# Shaping a minibinder against TrmB

The surface this binder covers runs across helices, strands and loops of TrmB, a tRNA (guanosine(46)-N7)-methyltransferase from Actinomycetes, and mixes charged side chains with nonpolar ones. The binder has 67 residues and meets the target with two helices. Every structure and binding outcome here is a computed prediction, not a measurement.

Target sequence, possibly one domain of the enzyme: MTAGQARAWERHWARLGRELTELPAGPLDLAGWFGRSAPVVLEIGSGMGETTAQLAAAEPEVNYLAVEVYRPGLAQLMMRAEASGLTNLRLVRGDAVVLLDEHIAPGSLAEVRIFFPDPWPKKKHHKRRLIQPDFVGLVATRLAPGGLLRLATDWEHYAVQMRDVCEAEPRLGNVYGGWAPRPEWRRVTKFEGRARDAGRISRDLVFERRT

Starting binder: MSRSSRAEAVLQRDLRRAIRVLLPQFAAFVQKNKDGEDSFAVFLKFFSKLFKISDRYREFFRRRRRR

Backbone model:
């Protein structure tokens, strides 16, 4: 971590963050932790936190929960949250599967967001991919009826896997009947400077928990 | 609710979210460029981006209705 990241951790972690392995058994008291009852959005893999902070700021009406294993990324996200005055963001450091399985109550999430998870491009590593039948089934149980699962990747083979796995889950329906409209989060970073070529093809999916 | 109606509702929420993300970025961009480009040119760049987002969503639904 940089010195700035370490200072952000010291100032904010105790209030904003929880280490997954230190949580008591059972579901998190999210309303108590956030200080209010509101729809909960879970983002899995917040990375360096730019998109996470932007979305939390844009959606002050939700309780925004991010789970990430990479400490420098979480530190950077806390810096971004401080800079933007965010009050609706909380962080868990740890494994998303364990968080969902052991600490998120059934039917309690309004939305789950998984943007650009590791594609593990080599065939021998495809078992490491997050989006698998058991995982999607777990997500489905944690979504409230009508709650959404949003996925994005720029790795074509993984995009097809994501679509097929989610379509096979009986508790989920494909909102768009196919690929969702391309995500705009990358396109809202800057208006000036070198134009980034938007030539990389991303695939997005949105699924809904059936009632 | 039909799939088309549900998709439209989700799409409208997503458009509002995209606008909410863009407005602070537009304000920050203007502040950094107050002596670089005139405000009108910056405004046109901002709305061109919003229009492209909206147009892609409208095109997406037109194609689905033909299925």
């Amino acid at each position: 971590m940089t010195a700035g990241q370490a200072r952000a951790w010291e100032r904010h972690w105790a209030r904003l963050g929880r280490e997954l392995t230190e949580l008591p058994a059972g579901p998190l008291d999210l309303a108590g932790w956030f200080g209010r009852s509101a729809p909960v959005v879970l983002e899995i893999g917040s990375g360096m936190g730019e998109t996470t902070a932007q979305l939390a700021a844009a959606e002050p009406e939700v309780n925004y929960l991010a789970v990430e294993v990479y400490r420098p990324g979480l530190a950077q996200l806390m810096m971004r949250a401080e800079a933007s005055g965010l009050t609706n963001l909380r962080l868990v450091r740890g494994d998303a599967v364990v968080l969902l399985d052991e600490h998120i109550a059934p039917g309690s999430l309004a939305e789950v967001r998984i943007f650009f998870p590791d594609p593990w491009p080599k065939k021998k590593h495809h078992k490491r991919r997050l989006i698998q039948p058991d995982f999607v089934g777990l997500v489905a149980t944690r979504l409230a009826p009508g709650g959404l699962l949003r996925l994005a990747t720029d790795w074509e083979h993984y995009a097809v896997q994501m679509r097929d796995v989610c379509e096979a889950e009986p508790r989920l329906g494909n909102v768009y009947g196919g690929w969702a409209p391309r995500p705009e989060w990358r396109r809202v970073t800057k208006f000036e400077g070198r134009a980034r070529d938007a030539g990389r093809i991303s695939r997005d999916l949105v699924f809904e928990r059936r009632t | 609710m039909s799939r088309s109606s549900r998709a439209e509702a989700v799409l409208q929420r997503d458009l509002r979210r995209a606008i909410r993300v863009l407005l602070p970025q537009f304000a920050a961009f203007v502040q950094k460029n107050k002596d670089g480009e005139d405000s009108f040119a910056v405004f046109l760049k901002f709305f061109s981006k919003l229009f492209k987002i909206s147009d892609r969503y409208r095109e997406f639904f037109r194609r689905r209705r033909r299925r």

Each round makes its swaps in the binder, beginning from the best design so far, and is compared with that design.

## The first helix and the strands beside it

Round 1 tries A7Y: what would you anticipate for binding? A predicted decline. The binder's Ala7, in the first helix, rests against target loop residues Val175 and Tyr176. With tyrosine there, the complex cannot be placed with confidence, perhaps because the ring is too large for the space. Alanine stays.

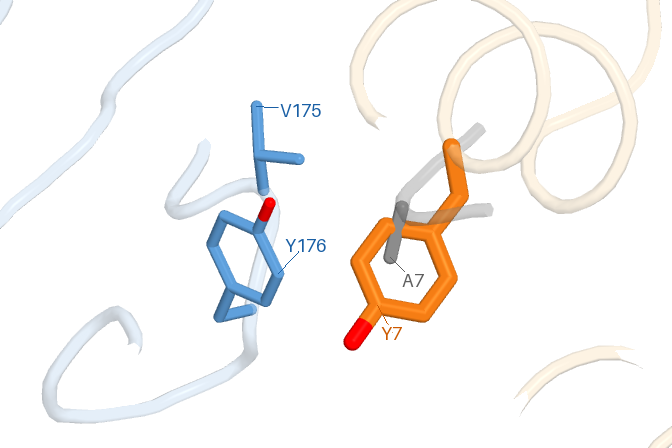
A7Y beside target Val175 and Tyr176, with the old side chain gray, the new one orange and target residues blue. These views use one predicted model apiece and draw its polar contacts as dashes; a bond that most other predictions lack is treated as absent in the text.

Could F29H, in round 2, give the binder a tighter hold? No, the predicted hold stays similar. Neither ring makes steady target contact from this first-helix position, although binder Val21 loses its packing with target Gln54. The swap is set aside.

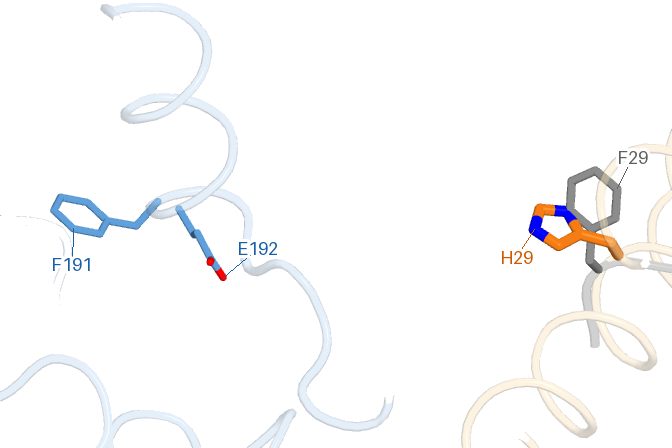
F29H with target Phe191 and Glu192.

Is round 3, pairing D14E with F29H, favourable or unfavourable? Unfavourable, the prediction says, and the binding pose becomes uncertain. The binder's Asp14, in the first helix, forms a salt bridge with Arg150 on a target strand. Since F29H alone is neutral, suspicion falls on glutamate, which keeps the charge but may reach too far. Neither swap is kept.

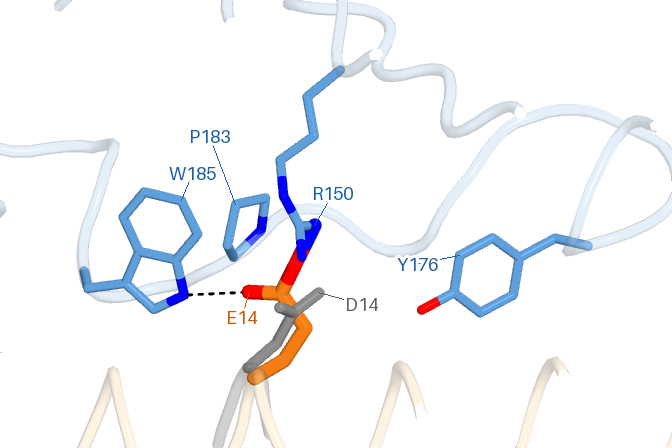
D14E with target Arg150, Tyr176 and Trp185.

What would you expect from D14F with R56H in round 4? Weaker predicted binding, with no reliable pose. Phenylalanine cannot replace the salt bridge to target Arg150. Histidine, mostly uncharged, is a poor substitute for binder Arg56, which pairs with target Glu184 from the second helix. Either change could be responsible, and both are dropped.

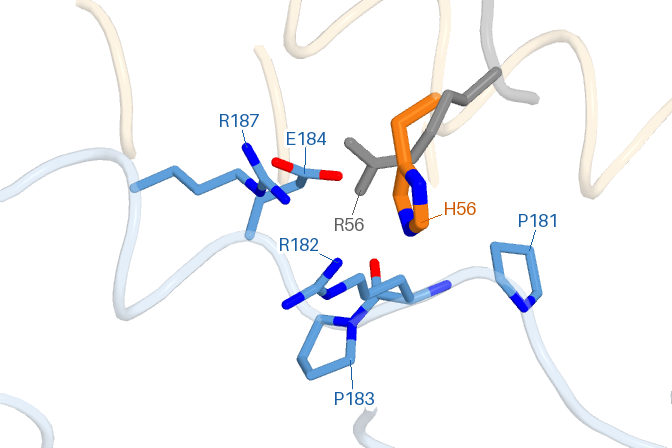
R56H, laid onto the earlier design's pose, with target Pro183, Glu184 and Arg187.

## Around the target's Tyr176 loop

Could R64L tighten the hold in round 5? No, the modelled hold is about the same. Near the end of the second helix, binder Arg64 hydrogen-bonds to the backbone of target Tyr176. Leucine only grazes that residue, and binder Val21 loses contact with target Gln54. The hydrogen bond appears dispensable, but with no gain the swap is left out.

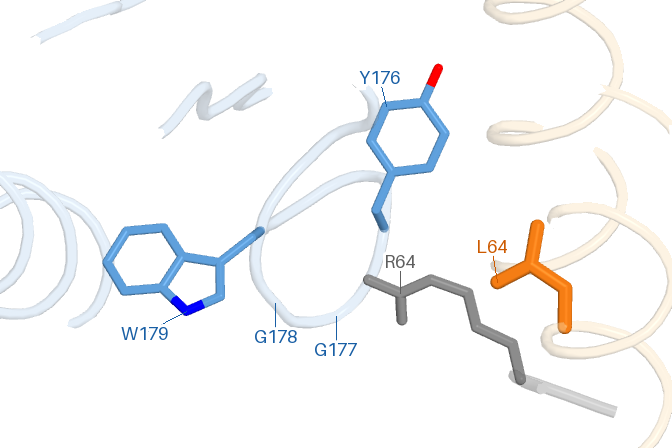
R64L with target Tyr176, Gly177 and Trp179.

Is R64T, in round 6, favourable or unfavourable? Neither; it is predicted to be neutral. The short threonine makes no lasting target contact, which again suggests that arginine's bond adds little. The best design so far is unchanged.

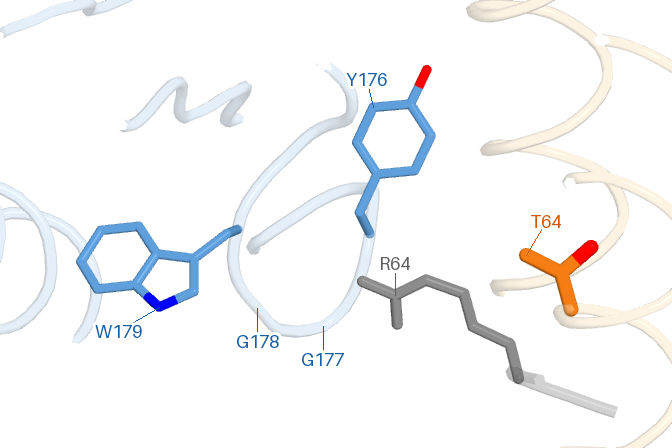
R64T with target Tyr176, Gly177 and Trp179.

What outcome would you anticipate for D14P in round 7? A decline in predicted binding, and no trustworthy pose. Proline removes the charge that pairs with target Arg150 and may also bend the binder's first helix. Aspartate stays, since every variant replacing it has fared worse.

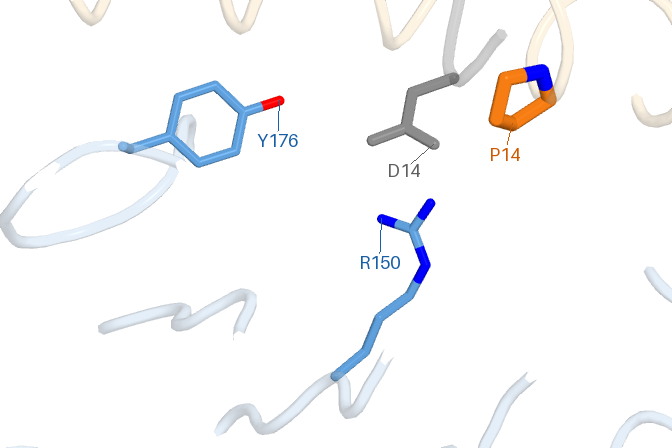
D14P, laid onto the earlier design's pose, with target Arg150 and Tyr176.

Might V10I give a firmer grip in round 8? No, the computed grip is similar. In the first helix, binder Val10 sits against target Leu148, Val175 and Tyr176. Isoleucine keeps the first two but loses Tyr176, while binder Arg3 leaves target Gly177. The extra carbon seems to be tolerated without benefit, so valine remains.

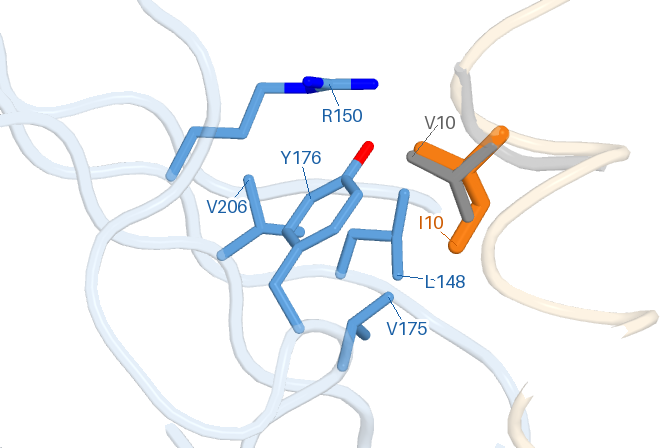
V10I with target Leu148, Val175 and Tyr176.

## The margins of the interface

Are L22F and E37D together favourable or unfavourable in round 9? Neither, by prediction. Binder position 22, in the first helix, and position 37, in a loop, have no steady target contact before or after. Binder Asp14 gains a hydrogen bond to target Trp185 without a clear benefit, and the pair is not kept.

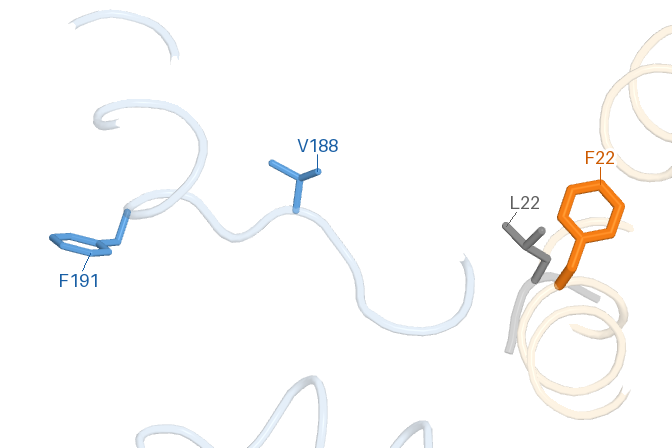
L22F with target Val188 and Phe191.

What would you expect of R64N in round 10? Essentially no change in predicted binding. Asparagine can form hydrogen bonds, but it is shorter than arginine and neither keeps the bond to target Tyr176 nor finds another partner. Binder Val21 also loses target Gln54. Arginine is retained.

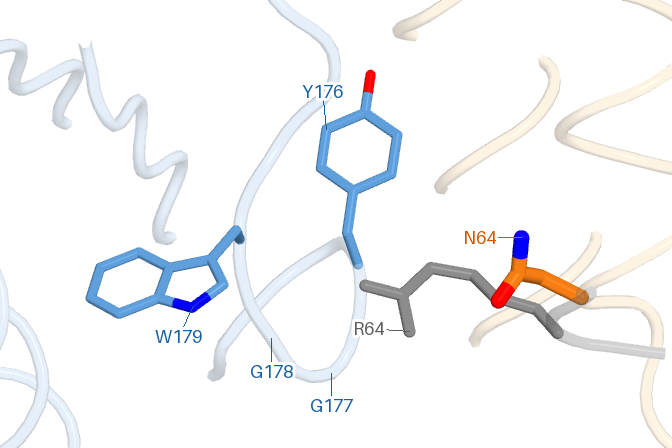
R64N with target Tyr176, Gly177 and Trp179.

Could R3Q strengthen the hold in round 11? No, the predicted hold hardly differs. At the start of the first helix, binder Arg3 lies against target Gly177, whereas glutamine hydrogen-bonds to the backbone of target Asn174 and Val175. Bonds at an exposed edge may gain little over bonds to water. The swap is set aside.

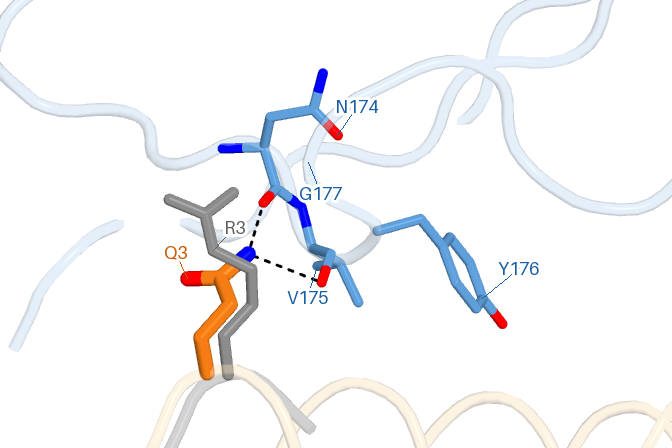
R3Q with target Asn174, Val175 and Gly177.

Does N33R favour or disfavour binding in round 12? Neither; it looks neutral in the model. This binder loop position has no steady target contact with either side chain, so the added charge has no evident partner. The starting sequence is still the best design so far.

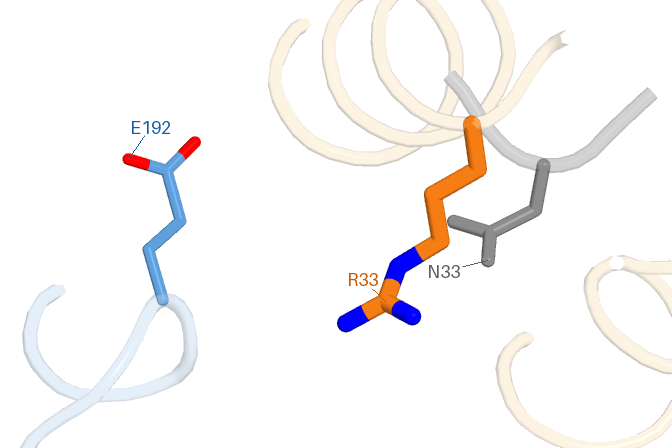
N33R with target Glu192.

## Beside the target's Trp185 and Pro181

If you tried R17L in round 13, what would you anticipate? A predicted improvement. The binder's Arg17, in the first helix, touches target Leu55, Glu59 and Trp185 and forms a salt bridge with Glu59, but it also sits near the positive target residues Arg113 and Arg150. Leucine gives up the salt bridge, keeps all three packing partners and adds target Ala58.

Nearby, binder Asp14 now packs against and hydrogen-bonds to target Trp185, and binder Ala18 reaches target Glu184. Relief of charge repulsion and a better nonpolar fit probably outweigh the lost salt bridge. R17L is carried forward.

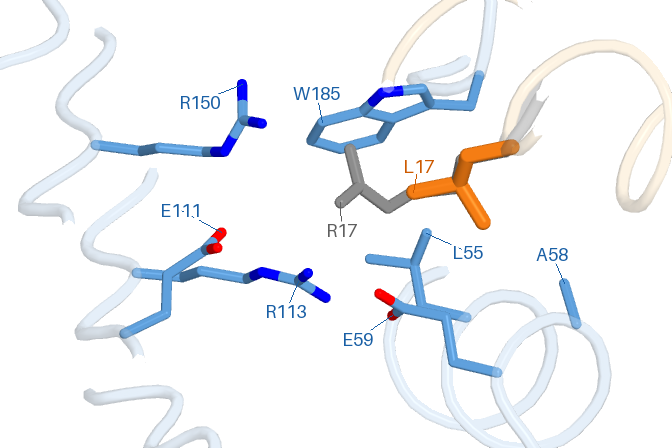
R17L with target Leu55, Ala58, Glu59, Arg113, Arg150 and Trp185.

Could F60N with R64F give a tighter hold in round 14? Yes, a tighter hold is predicted. In the second helix, binder Phe60 covers target Tyr176 and Pro181, and asparagine keeps only Pro181. One turn along, Phe64 gives up arginine's backbone bond to Tyr176 but lies against both residues, so the binder still offers a ring to these two cyclic side chains.

Farther away, binder Leu22 meets target Phe191, and binder Gln25 touches target Lys190 and bonds to the backbone of Thr189. Binder Val10 and Val21 lose target Val175 and Trp185, respectively. These shifts suggest that the binder settles a little differently. Neither swap is tested alone, so they share the credit and both are kept.

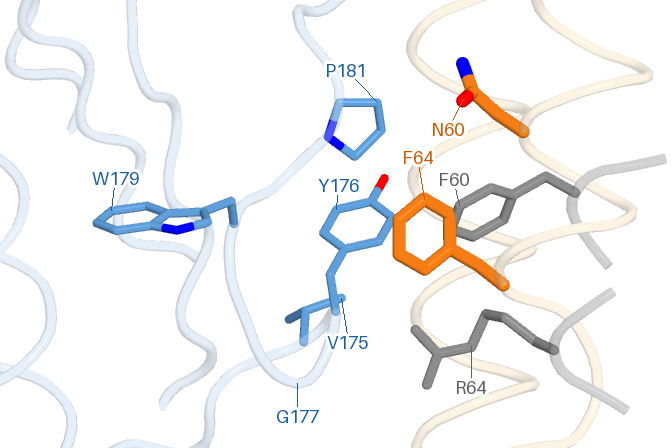
F60N and R64F with target Tyr176, Trp179 and Pro181.

## From the target's Phe191 loop to the neighbouring surface

Is L22A favourable or unfavourable in round 15? Unfavourable for predicted binding. Binder Leu22 now rests on target Phe191, and alanine loses that contact. Binder Gln25 also loses its bond to target Thr189, and binder Arg6 and Val21 each lose a partner. New packing by binder Val10 and Val21 apparently cannot compensate. Bulk at position 22 seems useful once it reaches Phe191, so leucine stays.

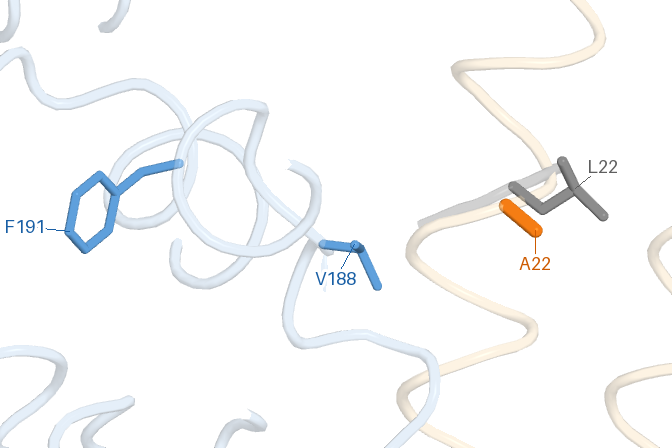
L22A with target Val188 and Phe191.

What would you anticipate from P24L in round 16? An improvement in computed binding. Binder Pro24 has no steady target contact, while leucine settles against Ala57 and Ala58 on a target helix. Their small methyl groups suit a nonpolar partner, and removing proline may also steady the binder's first helix.

Binder Val10 gains target Leu148 and Val175, and binder Val21 regains target Trp185. In exchange, binder Val21 and Ile53 leave target Val188, and binder Gln25 loses a bond to the backbone of target Phe191. P24L is carried forward.

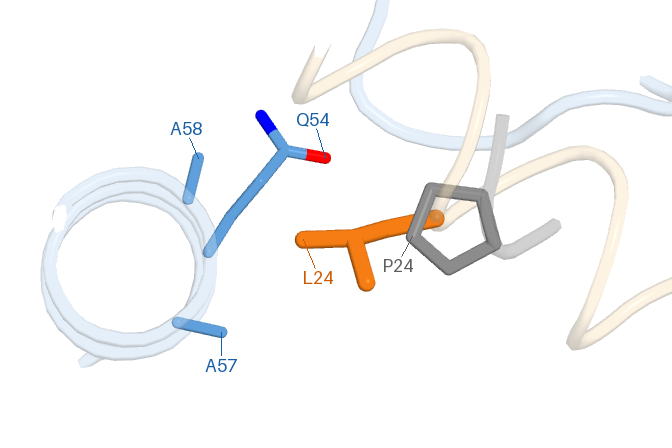
P24L with target Gln54, Ala57 and Ala58.

Could R3Q tighten the hold of this updated design in round 17? No, the predicted hold stays similar. Binder Arg3 only brushes target Val175, and glutamine bonds to the backbone of target Asn174. As before, a polar contact at the rim brings no clear gain, and arginine remains.

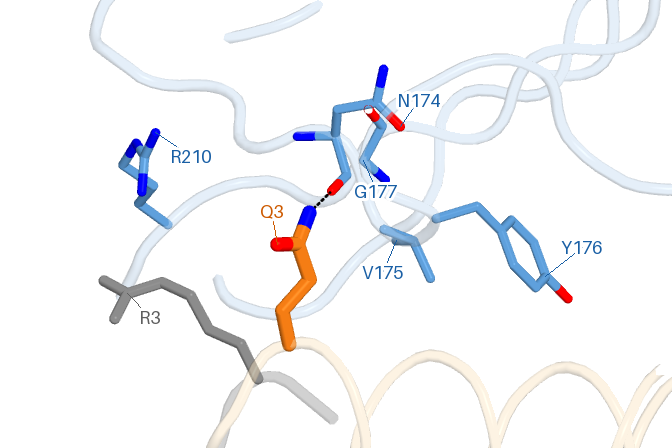
R3Q with target Asn174 and Val175.

Is K49R favourable or unfavourable in round 18? Neither; the prediction is neutral. From the second helix, binder Lys49 lies along target Phe191 and hydrogen-bonds to its backbone. Arginine keeps the packing without the bond, suggesting that a long side chain matters more here than that bond does. Lysine is retained.

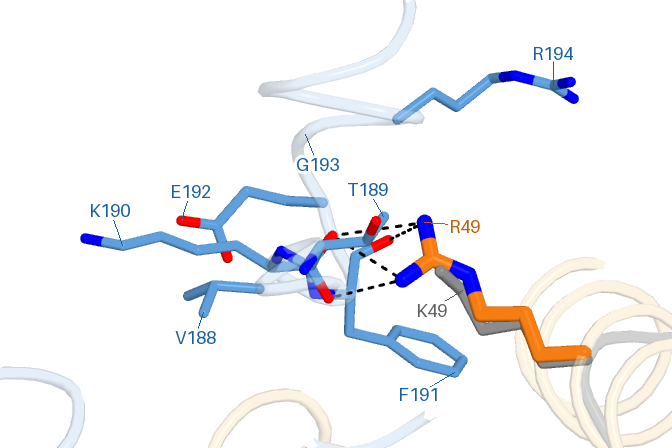
K49R with target Lys190, Phe191 and Glu192.

## What this surface wants

The best design overall carries R17L, P24L, F60N and R64F. Its predicted binding is far better than that of the start, and its interface is modelled with confidence.

Final binder: MSRSSRAEAVLQRDLRLAIRVLLLQFAAFVQKNKDGEDSFAVFLKFFSKLFKISDRYRENFRRFRRR

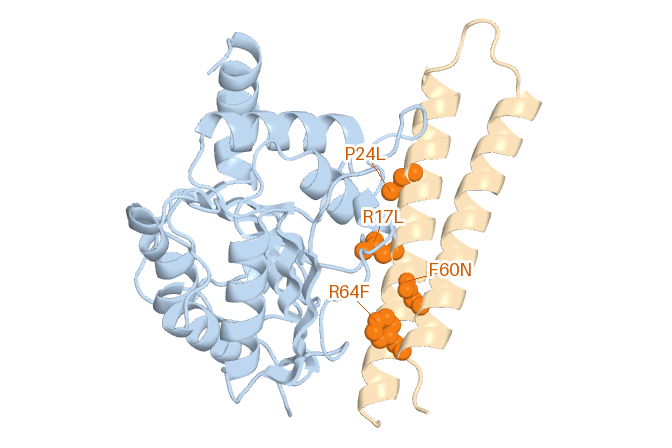
The final complex, with the target pale blue, the binder pale orange and side chains that differ from the start as orange spheres.

The predictions favour nonpolar side chains along the binder's first helix: leucine at 17 against target Leu55 and Trp185, at 22 against target Phe191, and at 24 against target Ala57 and Ala58. On the second helix, they favour the pair Asn60 and Phe64, with the ring covering target Tyr176 and Pro181. Binder Phe26, Phe29, Val42, Lys45, Phe46 and Lys49 also surround target Phe191 in the final model, though their individual worth is not established.

Among charged residues, the predictions favour the short, acidic Asp14 on the binder, facing target Arg150. Binder Arg6, Arg13, Arg20 and Arg56 form salt bridges with target Glu208, Glu111, Glu61 and Glu184, respectively, but none is tested alone.

The predictions argue against a large ring at binder position 7, replacing Asp14, a positive charge at 17, trimming Leu22 to alanine, and proline at 24. Polar swaps at the margins, such as those at binder positions 3 and 33, are expected to bring little.